Reading a nanobody's grip on a GYD family protein, one question at a time

The target is a GYD family protein from Rhodospirillaceae bacterium, and the binder is a nanobody. The site poses a mixed chemical problem. Greasy side chains (Met, Leu, Ile) lie among charged ones (Lys, Arg, Asp, Glu), so a good binder must cover the first without leaving the second unpaired. All structures and outcomes here are computed, not measured: each change is judged from a predicted complex, and whether any design really binds is unknown.

Target sequence: MATFIMLMNLTDEGIKGIKDAAARRAEAEKILGQLGGEIKASYMTMGSFDRVIVVDFPDGNGMAKFAIALGSRGFARSTTLRAFDTDEAAAIIAGAP
Starting nanobody, the first reference: QVQLQESGGGVVGPGGSLRLACAFSGRLSSNYIVAWFRQTPGEERDFVAAIIWSGGRTSYGDFVEGRFTITRDNAKNTVNLQMNFLKPEDTADYYCAAILPYGLSGDYDYWGQGTQVTVSS

A model of the two together, with the target as the first chain:
Amino acid sequence: MATFIMLMNLTDEGIKGIKDAAARRAEAEKILGQLGGEIKASYMTMGSFDRVIVVDFPDGNGMAKFAIALGSRGFARSTTLRAFDTDEAAAIIAGAP
Amino acid sequence: QVQLQESGGGVVGPGGSLRLACAFSGRLSSNYIVAWFRQTPGEERDFVAAIIWSGGRTSYGDFVEGRFTITRDNAKNTVNLQMNFLKPEDTADYYCAAILPYGLSGDYDYWGQGTQVTVSS
Repeated sequence: MATFIMLMNLTDEGIKGIKDAAARRAEAEKILGQLGGEIKASYMTMGSFDRVIVVDFPDGNGMAKFAIALGSRGFARSTTLRAFDTDEAAAIIAGAP
Repeated sequence: QVQLQESGGGVVGPGGSLRLACAFSGRLSSNYIVAWFRQTPGEERDFVAAIIWSGGRTSYGDFVEGRFTITRDNAKNTVNLQMNFLKPEDTADYYCAAILPYGLSGDYDYWGQGTQVTVSS
């Protein structure tokens, strides 16, 4: 499993259509499950983003598909970071040319 | 469990003002967006305004045209809708809601019972 961090903002369209949020949550959960994703943590944030989600996927292709699926609906925009825990990061740093 | 209670509805002449309040009983997590909707008989609910806790971002339905202002009072645990320059077409039942935009399928949105606003000449 690879860890990703999604930094998310609702679009104006997403806010104006917020009455449909329950349906959006159900659809997003279904897509997440189809792609093998697992939400590890979710935070409301103050500042440049509305929400930060920590999510695991089997690989980056699943994460990319999830981001495309959510973005195509137009309700939110996201920026995705690949995240490494302390041990993973140490190995990567040690192996860098 | 959270309950939402609207207040401040009533009858006003064209060009008048009303201030609606949405009071929360219980704890509402900071993940919720609070929004106002309105509904006339035989119509779908229209989005009026929303406030996102983080950064105080607000959004308004196009028909608002700068006449309404949504605000949050964390000390009083309320979200208020100041409505100015009211028109007869603003006559409707007004509902507040607390909605999770990014929650899971098992999460619950909360709706108030509504308060009537009537703008009559």

Binder residues are numbered sequentially along the chain shown, not by an antibody scheme. In the starting model, Tyr102 in CDR3 covers target Met8 and Leu10, while Ile33, Ile52 and Ile99 meet target Ile15 and Ile18. Around them, Arg57 pairs with target Asp50, Asp109 with target Arg25, Glu44 with target Lys19 and Asp62 with target Lys16. Each variant below is compared with the reference, which changes only when a variant is predicted to be better.

Does Ile33Phe improve complementarity at the interface with the target? Ile33, in CDR1, rests against target Ile18.

Prediction: No, binding worsens, and Ile33 stays. Phe is larger than Ile, so crowding is a possible reason, but the model does not place the new side chain reliably enough for its contacts to confirm that.

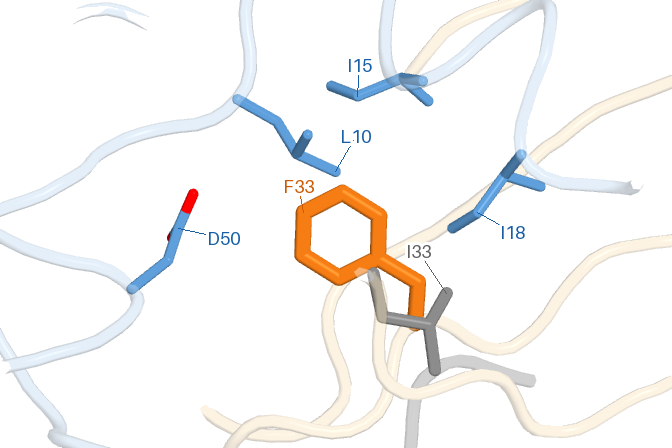
Close-up of Ile33Phe, with the old side chain gray, the new one orange and target Leu10, Ile15, Ile18 and Asp50 blue. Dashes in these pictures mark polar contacts in a single prediction; some don't hold up in repeat predictions, and the text doesn't count them.

Would Leu100Phe hurt how this binder sticks to the target? Leu100, in CDR3, lies against target Arg25 and also hydrogen-bonds to it through its own backbone.

Prediction: Yes, it's predicted to hurt, so Leu100 is kept. The position of Phe100 is uncertain in the model, and the contacts do not explain the loss.

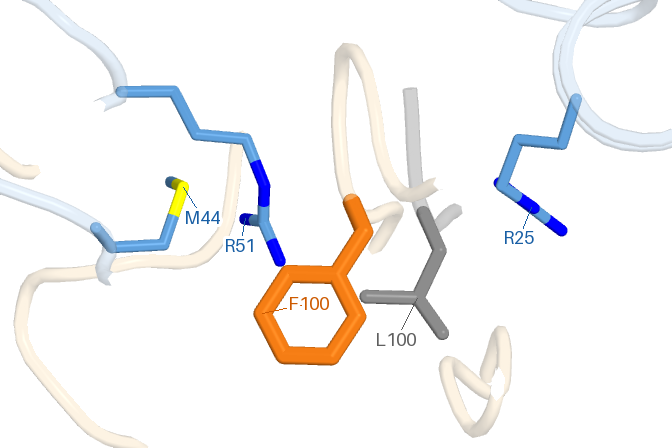
Close-up of Leu100Phe, with target Arg25, Met44 and Arg51.

Would you expect Tyr102Gln together with Ser105Gln to destabilise the binder–target complex? Both sit in CDR3. Tyr102 covers target Met8, Leu10, Arg51 and Ala76, and its side chain hydrogen-bonds to the backbone of Leu10. Ser105 hydrogen-bonds to target Glu29 through both backbone and side chain.

Prediction: Yes, the complex is likely destabilised, by a large margin, and neither substitution is carried forward. Gln is polar and has no aromatic ring, so it probably suits the greasy patch under Tyr102 poorly. Neither Gln is placed with confidence, and the pair cannot be separated.

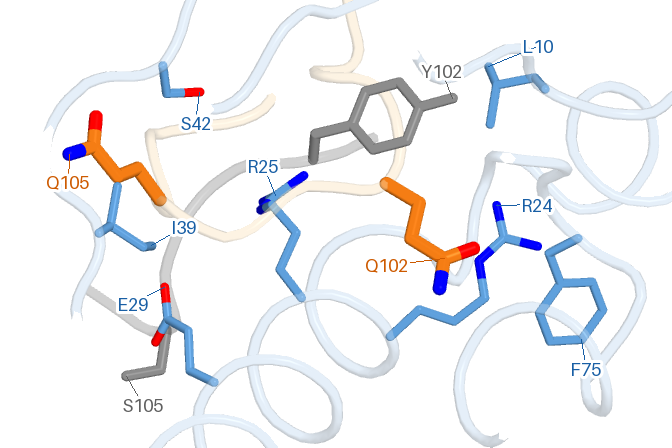
Close-up of Tyr102Gln and Ser105Gln, with target Leu10, Arg24, Arg25, Glu29, Ile39, Ser42 and Phe75.

Is Ser54Tyr likely to strengthen binding? Ser54, in CDR2, uses its side chain to hydrogen-bond to the backbone of target Thr45.

Prediction: No, probably neutral, so the reference keeps Ser54. Tyr54 lies against target Met44 but no longer makes the bond to Thr45. One contact gained for one lost may be why the two come out level.

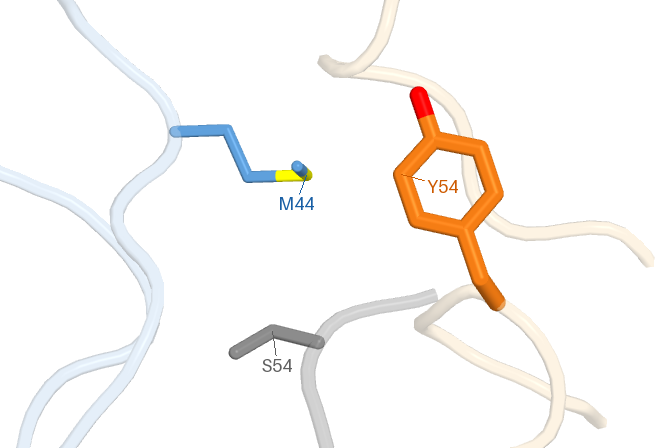
Close-up of Ser54Tyr, with the old binder laid onto the new pose and target Met44 shown.

Does Ser54Trp improve complementarity at the interface with the target? The starting point is the same small Ser54 and its hydrogen bond to the Thr45 backbone.

Prediction: Yes, binding improves, and Trp54 joins the reference. It spreads over target Met44, Thr45 and Met46, a wider footprint than Tyr54 has in the model. That large greasy surface probably outweighs some contacts lost elsewhere: Asn31 against Arg51, Leu100 against Arg25 and Tyr102 against Ala76.

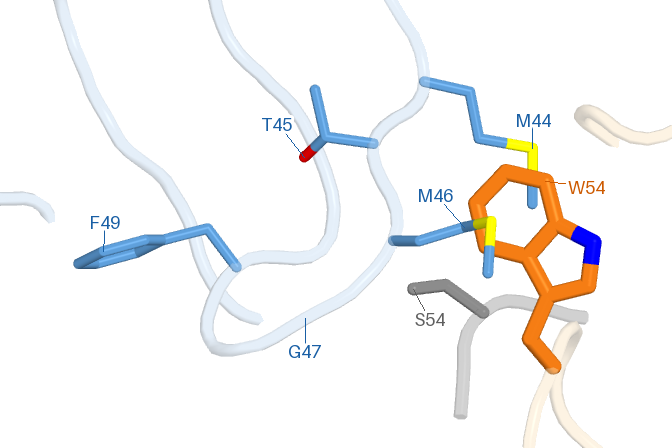
Close-up of Ser54Trp, with target Met44, Thr45, Met46, Gly47 and Phe49.

Would Asn31Asp with Ile99Met hurt how this binder sticks to the target? Asn31, in CDR1, hydrogen-bonds to target Arg51. Ile99, in CDR3, rests against target Ile18.

Prediction: Yes, it's predicted to hurt badly, and both substitutions are dropped. Neither new side chain has a dependable position in the model, so the contacts give no explanation, and the pair does not show which change is responsible.

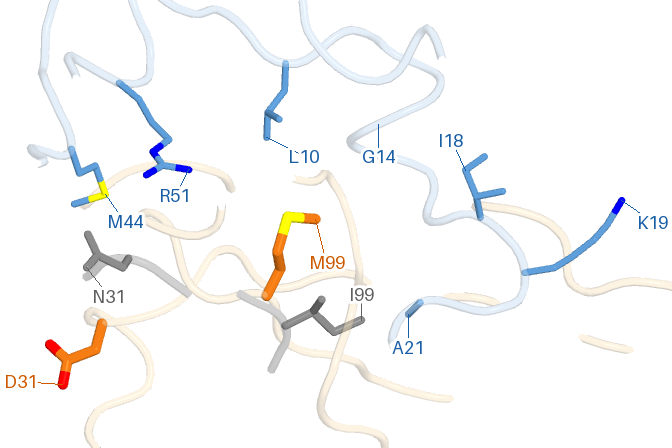
Close-up of Asn31Asp and Ile99Met, with target Leu10, Gly14, Ile18, Lys19, Ala21, Met44 and Arg51.

Would you expect Gly103Gln to destabilise the binder–target complex? Gly103, in CDR3, has only a slight contact with target Arg25.

Prediction: Yes, the complex is likely destabilised, and Gly103 remains. Gln adds a long side chain where there was none, which may disturb the loop, though its modelled position is too uncertain to show how.

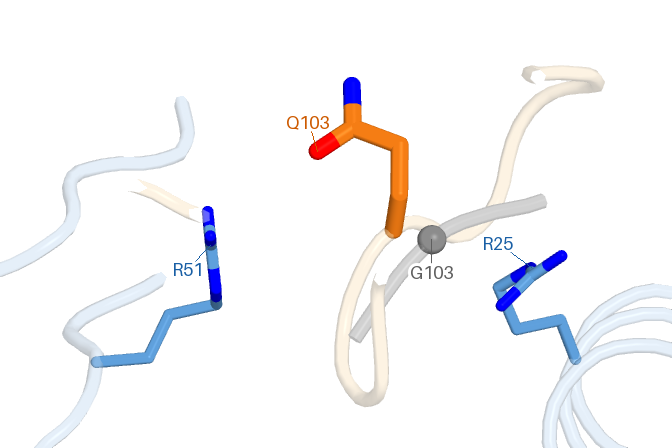
Close-up of Gly103Gln, with target Arg25 and Arg51.

Is Ile52Gln with Asp107Gly likely to strengthen binding? Ile52, in CDR2, sits against target Ile15. Asp107, in CDR3, lies against target Arg25 and hydrogen-bonds to it through its backbone.

Prediction: No, it probably weakens it, and the reference is unchanged. Gln52 makes only faint contact with target Leu10, Ile15 and Asp50, and Gly107 only grazes Arg25. Leu104 of the binder gains contacts with target Ile53 and Phe66, but Ser105 loses its side-chain bond to Glu29. Exchanging greasy Ile for polar Gln beside Ile15 is a plausible part of the cost, though the two changes are not separated.

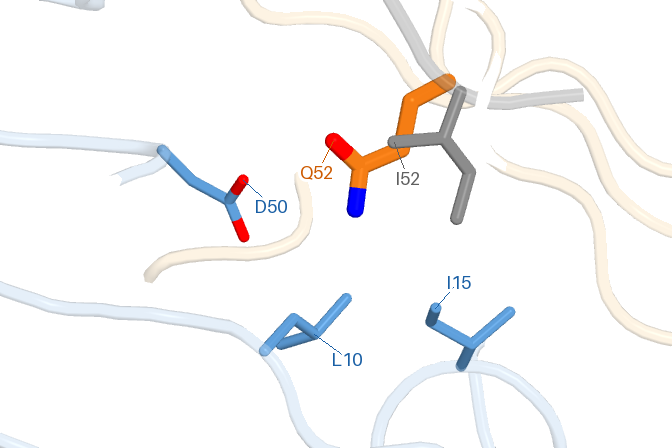
Close-up of Ile52Gln, with target Leu10, Ile15 and Asp50.

Does Asn31Asp with Ser59Ile improve complementarity at the interface with the target? Asn31 still hydrogen-bonds to target Arg51, and Ser59, in CDR2, touches target Ile15.

Prediction: Yes, binding improves, and both substitutions are carried forward. Asp31 forms a salt bridge with Arg51, and Ile59 reaches Asp12 and Lys16 as well as Ile15. Opposite charge at one position and added greasy surface at the other are likely reasons, but their shares are unknown. Trp111 also gains contact with Lys19, while Arg57 loses its salt bridge with Asp50. Since Asp31 is tolerated here, suspicion for the earlier failed pair shifts towards Met99, without proof.

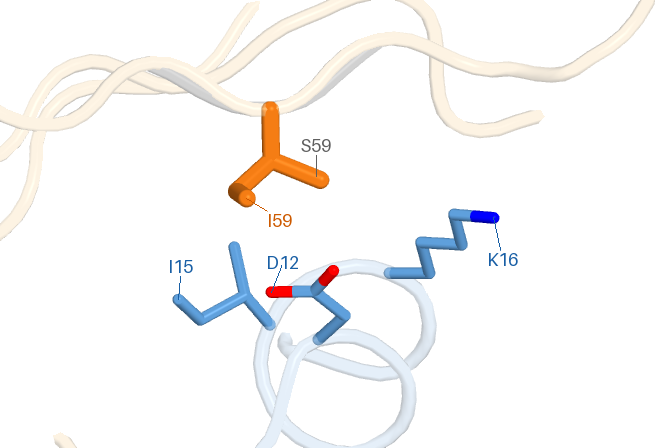
Close-up of Ser59Ile, with target Asp12, Ile15 and Lys16.

Would Gly103Pro hurt how this binder sticks to the target? Gly103 still has just its slight contact with target Arg25.

Prediction: Yes, it's predicted to hurt, so Gly103 stays again. Pro103 gains contact with target Met8 and Ala28, yet other contacts vanish: Trp53 with Met44, Ile59 with Asp12, and the backbone hydrogen bond from Leu104 to Arg25. Pro is much more rigid than Gly, so the loop may be unable to keep its preferred shape.

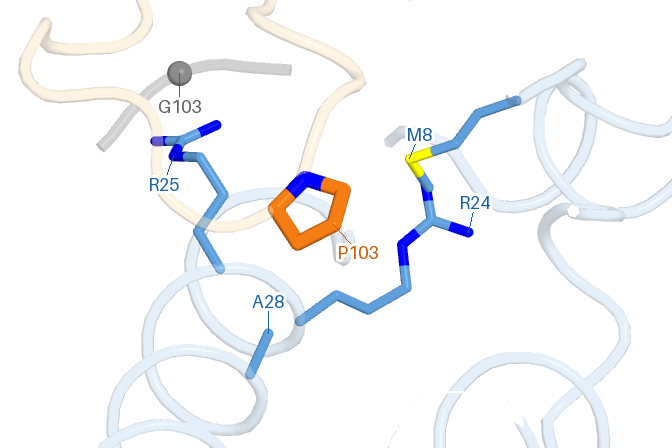
Close-up of Gly103Pro, with the old binder laid onto the new pose and target Met8, Arg24, Arg25 and Ala28.

Would you expect Trp54Ser with Ile59Ser to destabilise the binder–target complex? Trp54 covers target Met44, Thr45 and Met46, and its side chain hydrogen-bonds to the Thr45 backbone. Ile59 covers Asp12, Ile15 and Lys16.

Prediction: Yes, the complex is likely destabilised, and both larger residues stay. Ser54 hydrogen-bonds to target Asp50, Ser59 touches only Ile15, and Arg57 regains its salt bridge with Asp50. These polar gains probably do not repay the greasy surface given up.

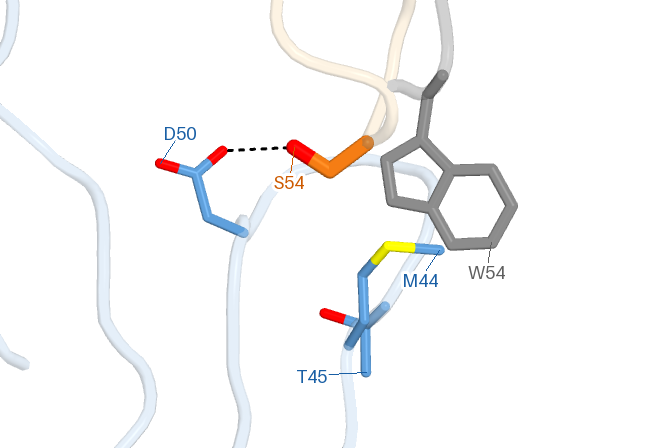
Close-up of Trp54Ser, with the old binder laid onto the new pose and target Met44, Thr45 and Asp50.

Is Asp31Tyr with Arg57Tyr likely to strengthen binding? Asp31 holds its salt bridge with target Arg51. Arg57, in CDR2, forms one with target Asp12, and its side chain hydrogen-bonds to the Leu10 backbone.

Prediction: No, it probably weakens it greatly, and neither Tyr is kept. Tyr31 moves onto target Met44, Tyr57 keeps only a hydrogen bond to Asp12, and Ser30 loses its contact with Met44. Two charged pairs disappear together, which is the likely reason, though the pair leaves the larger culprit unknown.

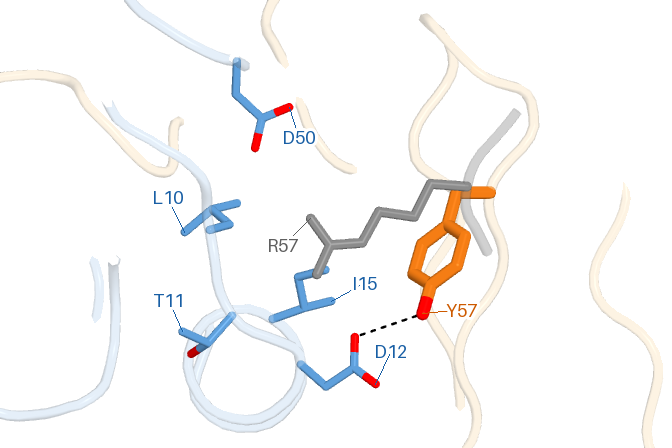
Close-up of Arg57Tyr, with target Leu10, Thr11, Asp12, Ile15 and Asp50.

Does Tyr102Phe with Leu104Phe improve complementarity at the interface with the target? Tyr102 covers target Met8, Leu10, Asp50 and Arg51, and its side chain hydrogen-bonds to Asp50 and the Leu10 backbone. Leu104, also in CDR3, hydrogen-bonds to target Arg25 through its backbone.

Prediction: Yes, binding improves, and both Phe residues enter the reference. Phe102 gives up the hydrogen bonds but still covers Met8, Leu10 and Arg51, and now Ala76. Phe104 keeps the backbone bond and adds contact with Glu29 and Ile39. Trp53 gains Leu10, while Ser30 loses Met44. The extra aromatic surface at 104 may pay for the lost hydrogen bonds, but the two changes are not tested apart.

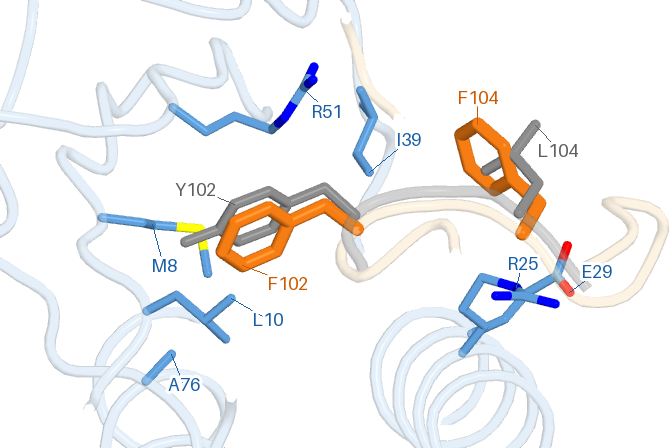
Close-up of Tyr102Phe and Leu104Phe, with target Met8, Leu10, Arg25, Glu29, Ile39, Arg51 and Ala76.

Would Asp31Tyr with Tyr108Ile hurt how this binder sticks to the target? Asp31 is paired with target Arg51, and Tyr108, in CDR3, has only a marginal contact with target Arg25.

Prediction: Yes, it's predicted to hurt severely, and both original residues stay. Tyr31 again settles on Met44, and Ile108 has no lasting contact. Phe102 gains a backbone hydrogen bond to Arg51, but Trp53 loses Met44 and Asp107 loses its backbone bond to Arg25. Losing the charge opposite Arg51 is the likeliest reason, with some doubt because Tyr108 changes too.

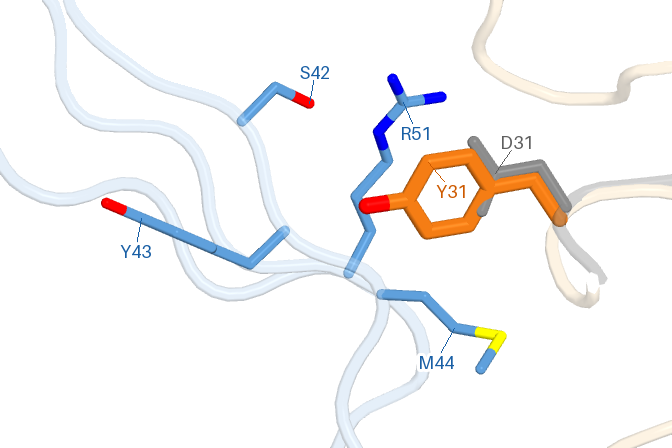
Close-up of Asp31Tyr, with target Ser42, Tyr43, Met44 and Arg51.

Would you expect Asp31Phe with Phe102Gln to destabilise the binder–target complex? Asp31 has its salt bridge with target Arg51, and Phe102 covers Met8, Leu10, Arg51 and Ala76.

Prediction: Yes, the complex is likely destabilised, again by a large margin, and the reference stands. Phe31 covers target Met44 and Met46, but Gln102 touches only Met44. Glu44 and Arg45 lose their bonds to Lys19, and Trp53 loses Leu10. A charged pair and an aromatic cover are lost at once, so either could drive the result.

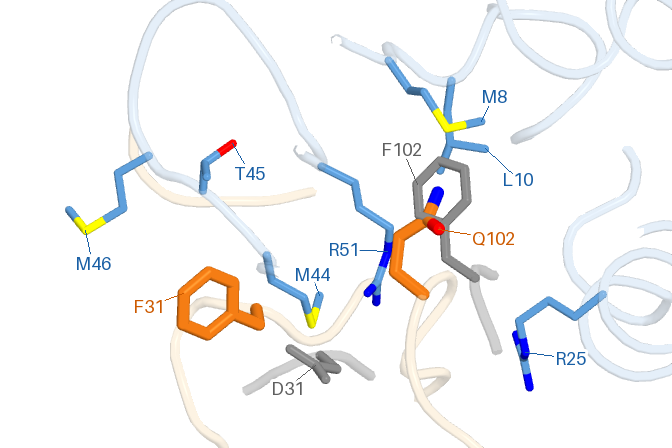
Close-up of Asp31Phe and Phe102Gln, with target Met8, Leu10, Arg25, Met44, Thr45, Met46 and Arg51.

Is Pro101Val with Ser105Ala likely to strengthen binding? Pro101, in CDR3, sits against target Leu10. Ser105 touches target Ala26 and hydrogen-bonds to Glu29 through both backbone and side chain.

Prediction: No, it probably weakens it, and both substitutions are left out. Val101 touches Leu10 and also Ile18, which Ile33 and Phe37 now reach as well. Ala105 keeps its backbone bond to Glu29 but has no hydroxyl for the side-chain one. That missing bond may matter more than the greasy gains, though Pro101 could equally be involved.

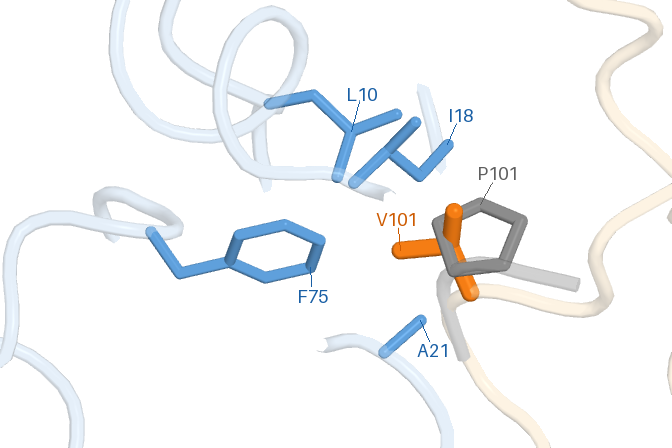
Close-up of Pro101Val, with target Leu10, Ile18, Ala21 and Phe75.

Does Ile99Thr with Phe102Met improve complementarity at the interface with the target? Ile99 rests on target Ile18, and Phe102 covers Met8, Leu10, Arg51 and Ala76.

Prediction: No, binding worsens markedly, and neither change is kept. Thr is more polar than Ile, and Met lacks the ring of Phe, so both may fit a greasy patch less well. The model places neither reliably, so this remains a guess.

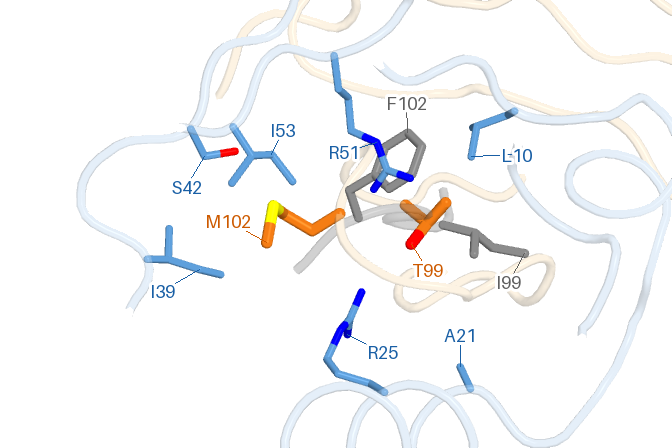
Close-up of Ile99Thr and Phe102Met, with target Leu10, Ala21, Arg25, Ile39, Ser42, Arg51 and Ile53.

Would Asp31Ile with Ile99Leu hurt how this binder sticks to the target? Asp31 pairs with target Arg51, and Ile99 rests on target Ile18.

Prediction: Yes, it's predicted to hurt a great deal, so Asp31 and Ile99 remain. Ile31 finds no stable contact, while Leu99 still touches Ile18. The whole binder shifts: Tyr32 gains Met44 and Tyr108 gains Ile18, but Phe37 and Arg45 lose Lys19 and Phe47 loses Ile15. Losing the negative charge at 31 is a likely contributor, though Leu99 is not cleared.

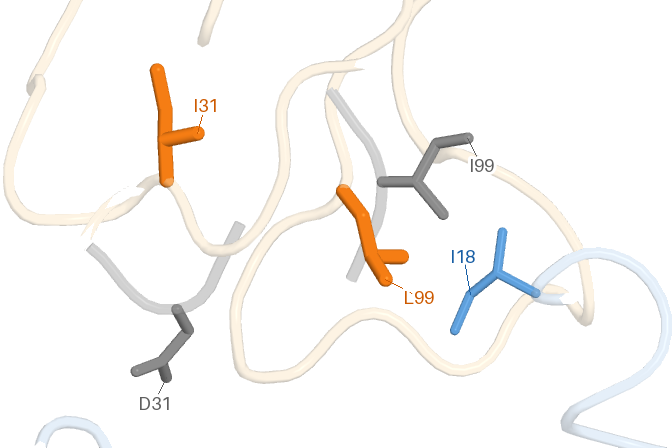
Close-up of Asp31Ile and Ile99Leu, with the old binder laid onto the new pose and target Ile18 shown.

The best design overall is therefore the reference carrying Asn31Asp, Ser54Trp, Ser59Ile, Tyr102Phe and Leu104Phe. It is predicted to bind far better than the starting nanobody.

Best design: QVQLQESGGGVVGPGGSLRLACAFSGRLSSDYIVAWFRQTPGEERDFVAAIIWWGGRTIYGDFVEGRFTITRDNAKNTVNLQMNFLKPEDTADYYCAAILPFGFSGDYDYWGQGTQVTVSS

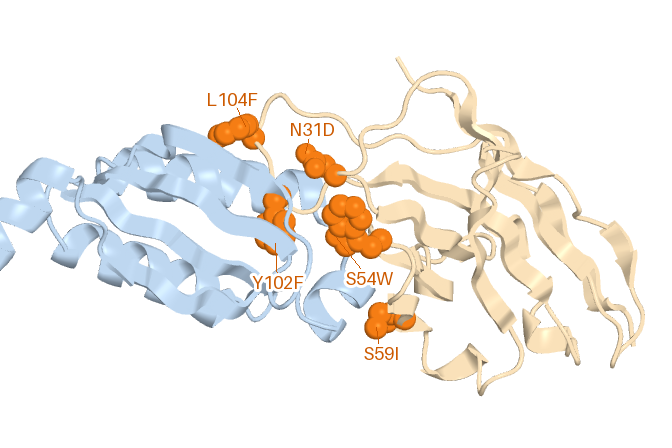
The whole complex, with the target pale blue, the binder pale orange and the side chains that differ from the start as orange spheres.

What does this target want from a binder? The predictions favor broad greasy cover framed by matched charges. At position 54 the clearest lesson is size: Trp, tested alone, beats Ser, while Tyr does no better than Ser. Position 59 appears to favor Ile over Ser beside target Ile15, although it is only ever changed with a partner. Position 102 seems to need an aromatic ring over Met8 and Leu10, since every variant with Gln or Met there fares far worse, always in a pair. Phe104 arrives together with Phe102, so its own value is unproven.

For charge, the predictions favor Asp31 facing target Arg51: Tyr, Phe and Ile there all accompany large losses, each alongside another substitution. Arg57, near target Asp12 and Asp50, looks worth keeping on similar but thinner evidence. Glu44 and Asp62 pair with target Lys19 and Lys16 but are never varied, so their importance is only inferred.

The other advice is restraint. Ile33 and Leu100 are each predicted to be better than Phe. Gly103 is better left alone, as both Gln and Pro weaken the predicted binding. Ile99 is best kept, since Met, Thr and Leu all appear in much weaker pairs. Ile52, Pro101, Ser105 and Asp107 also look safer unchanged, though none is tested alone. Above all, avoid polar side chains over the greasy patch, and avoid trading a charged partner of Arg51 for more grease.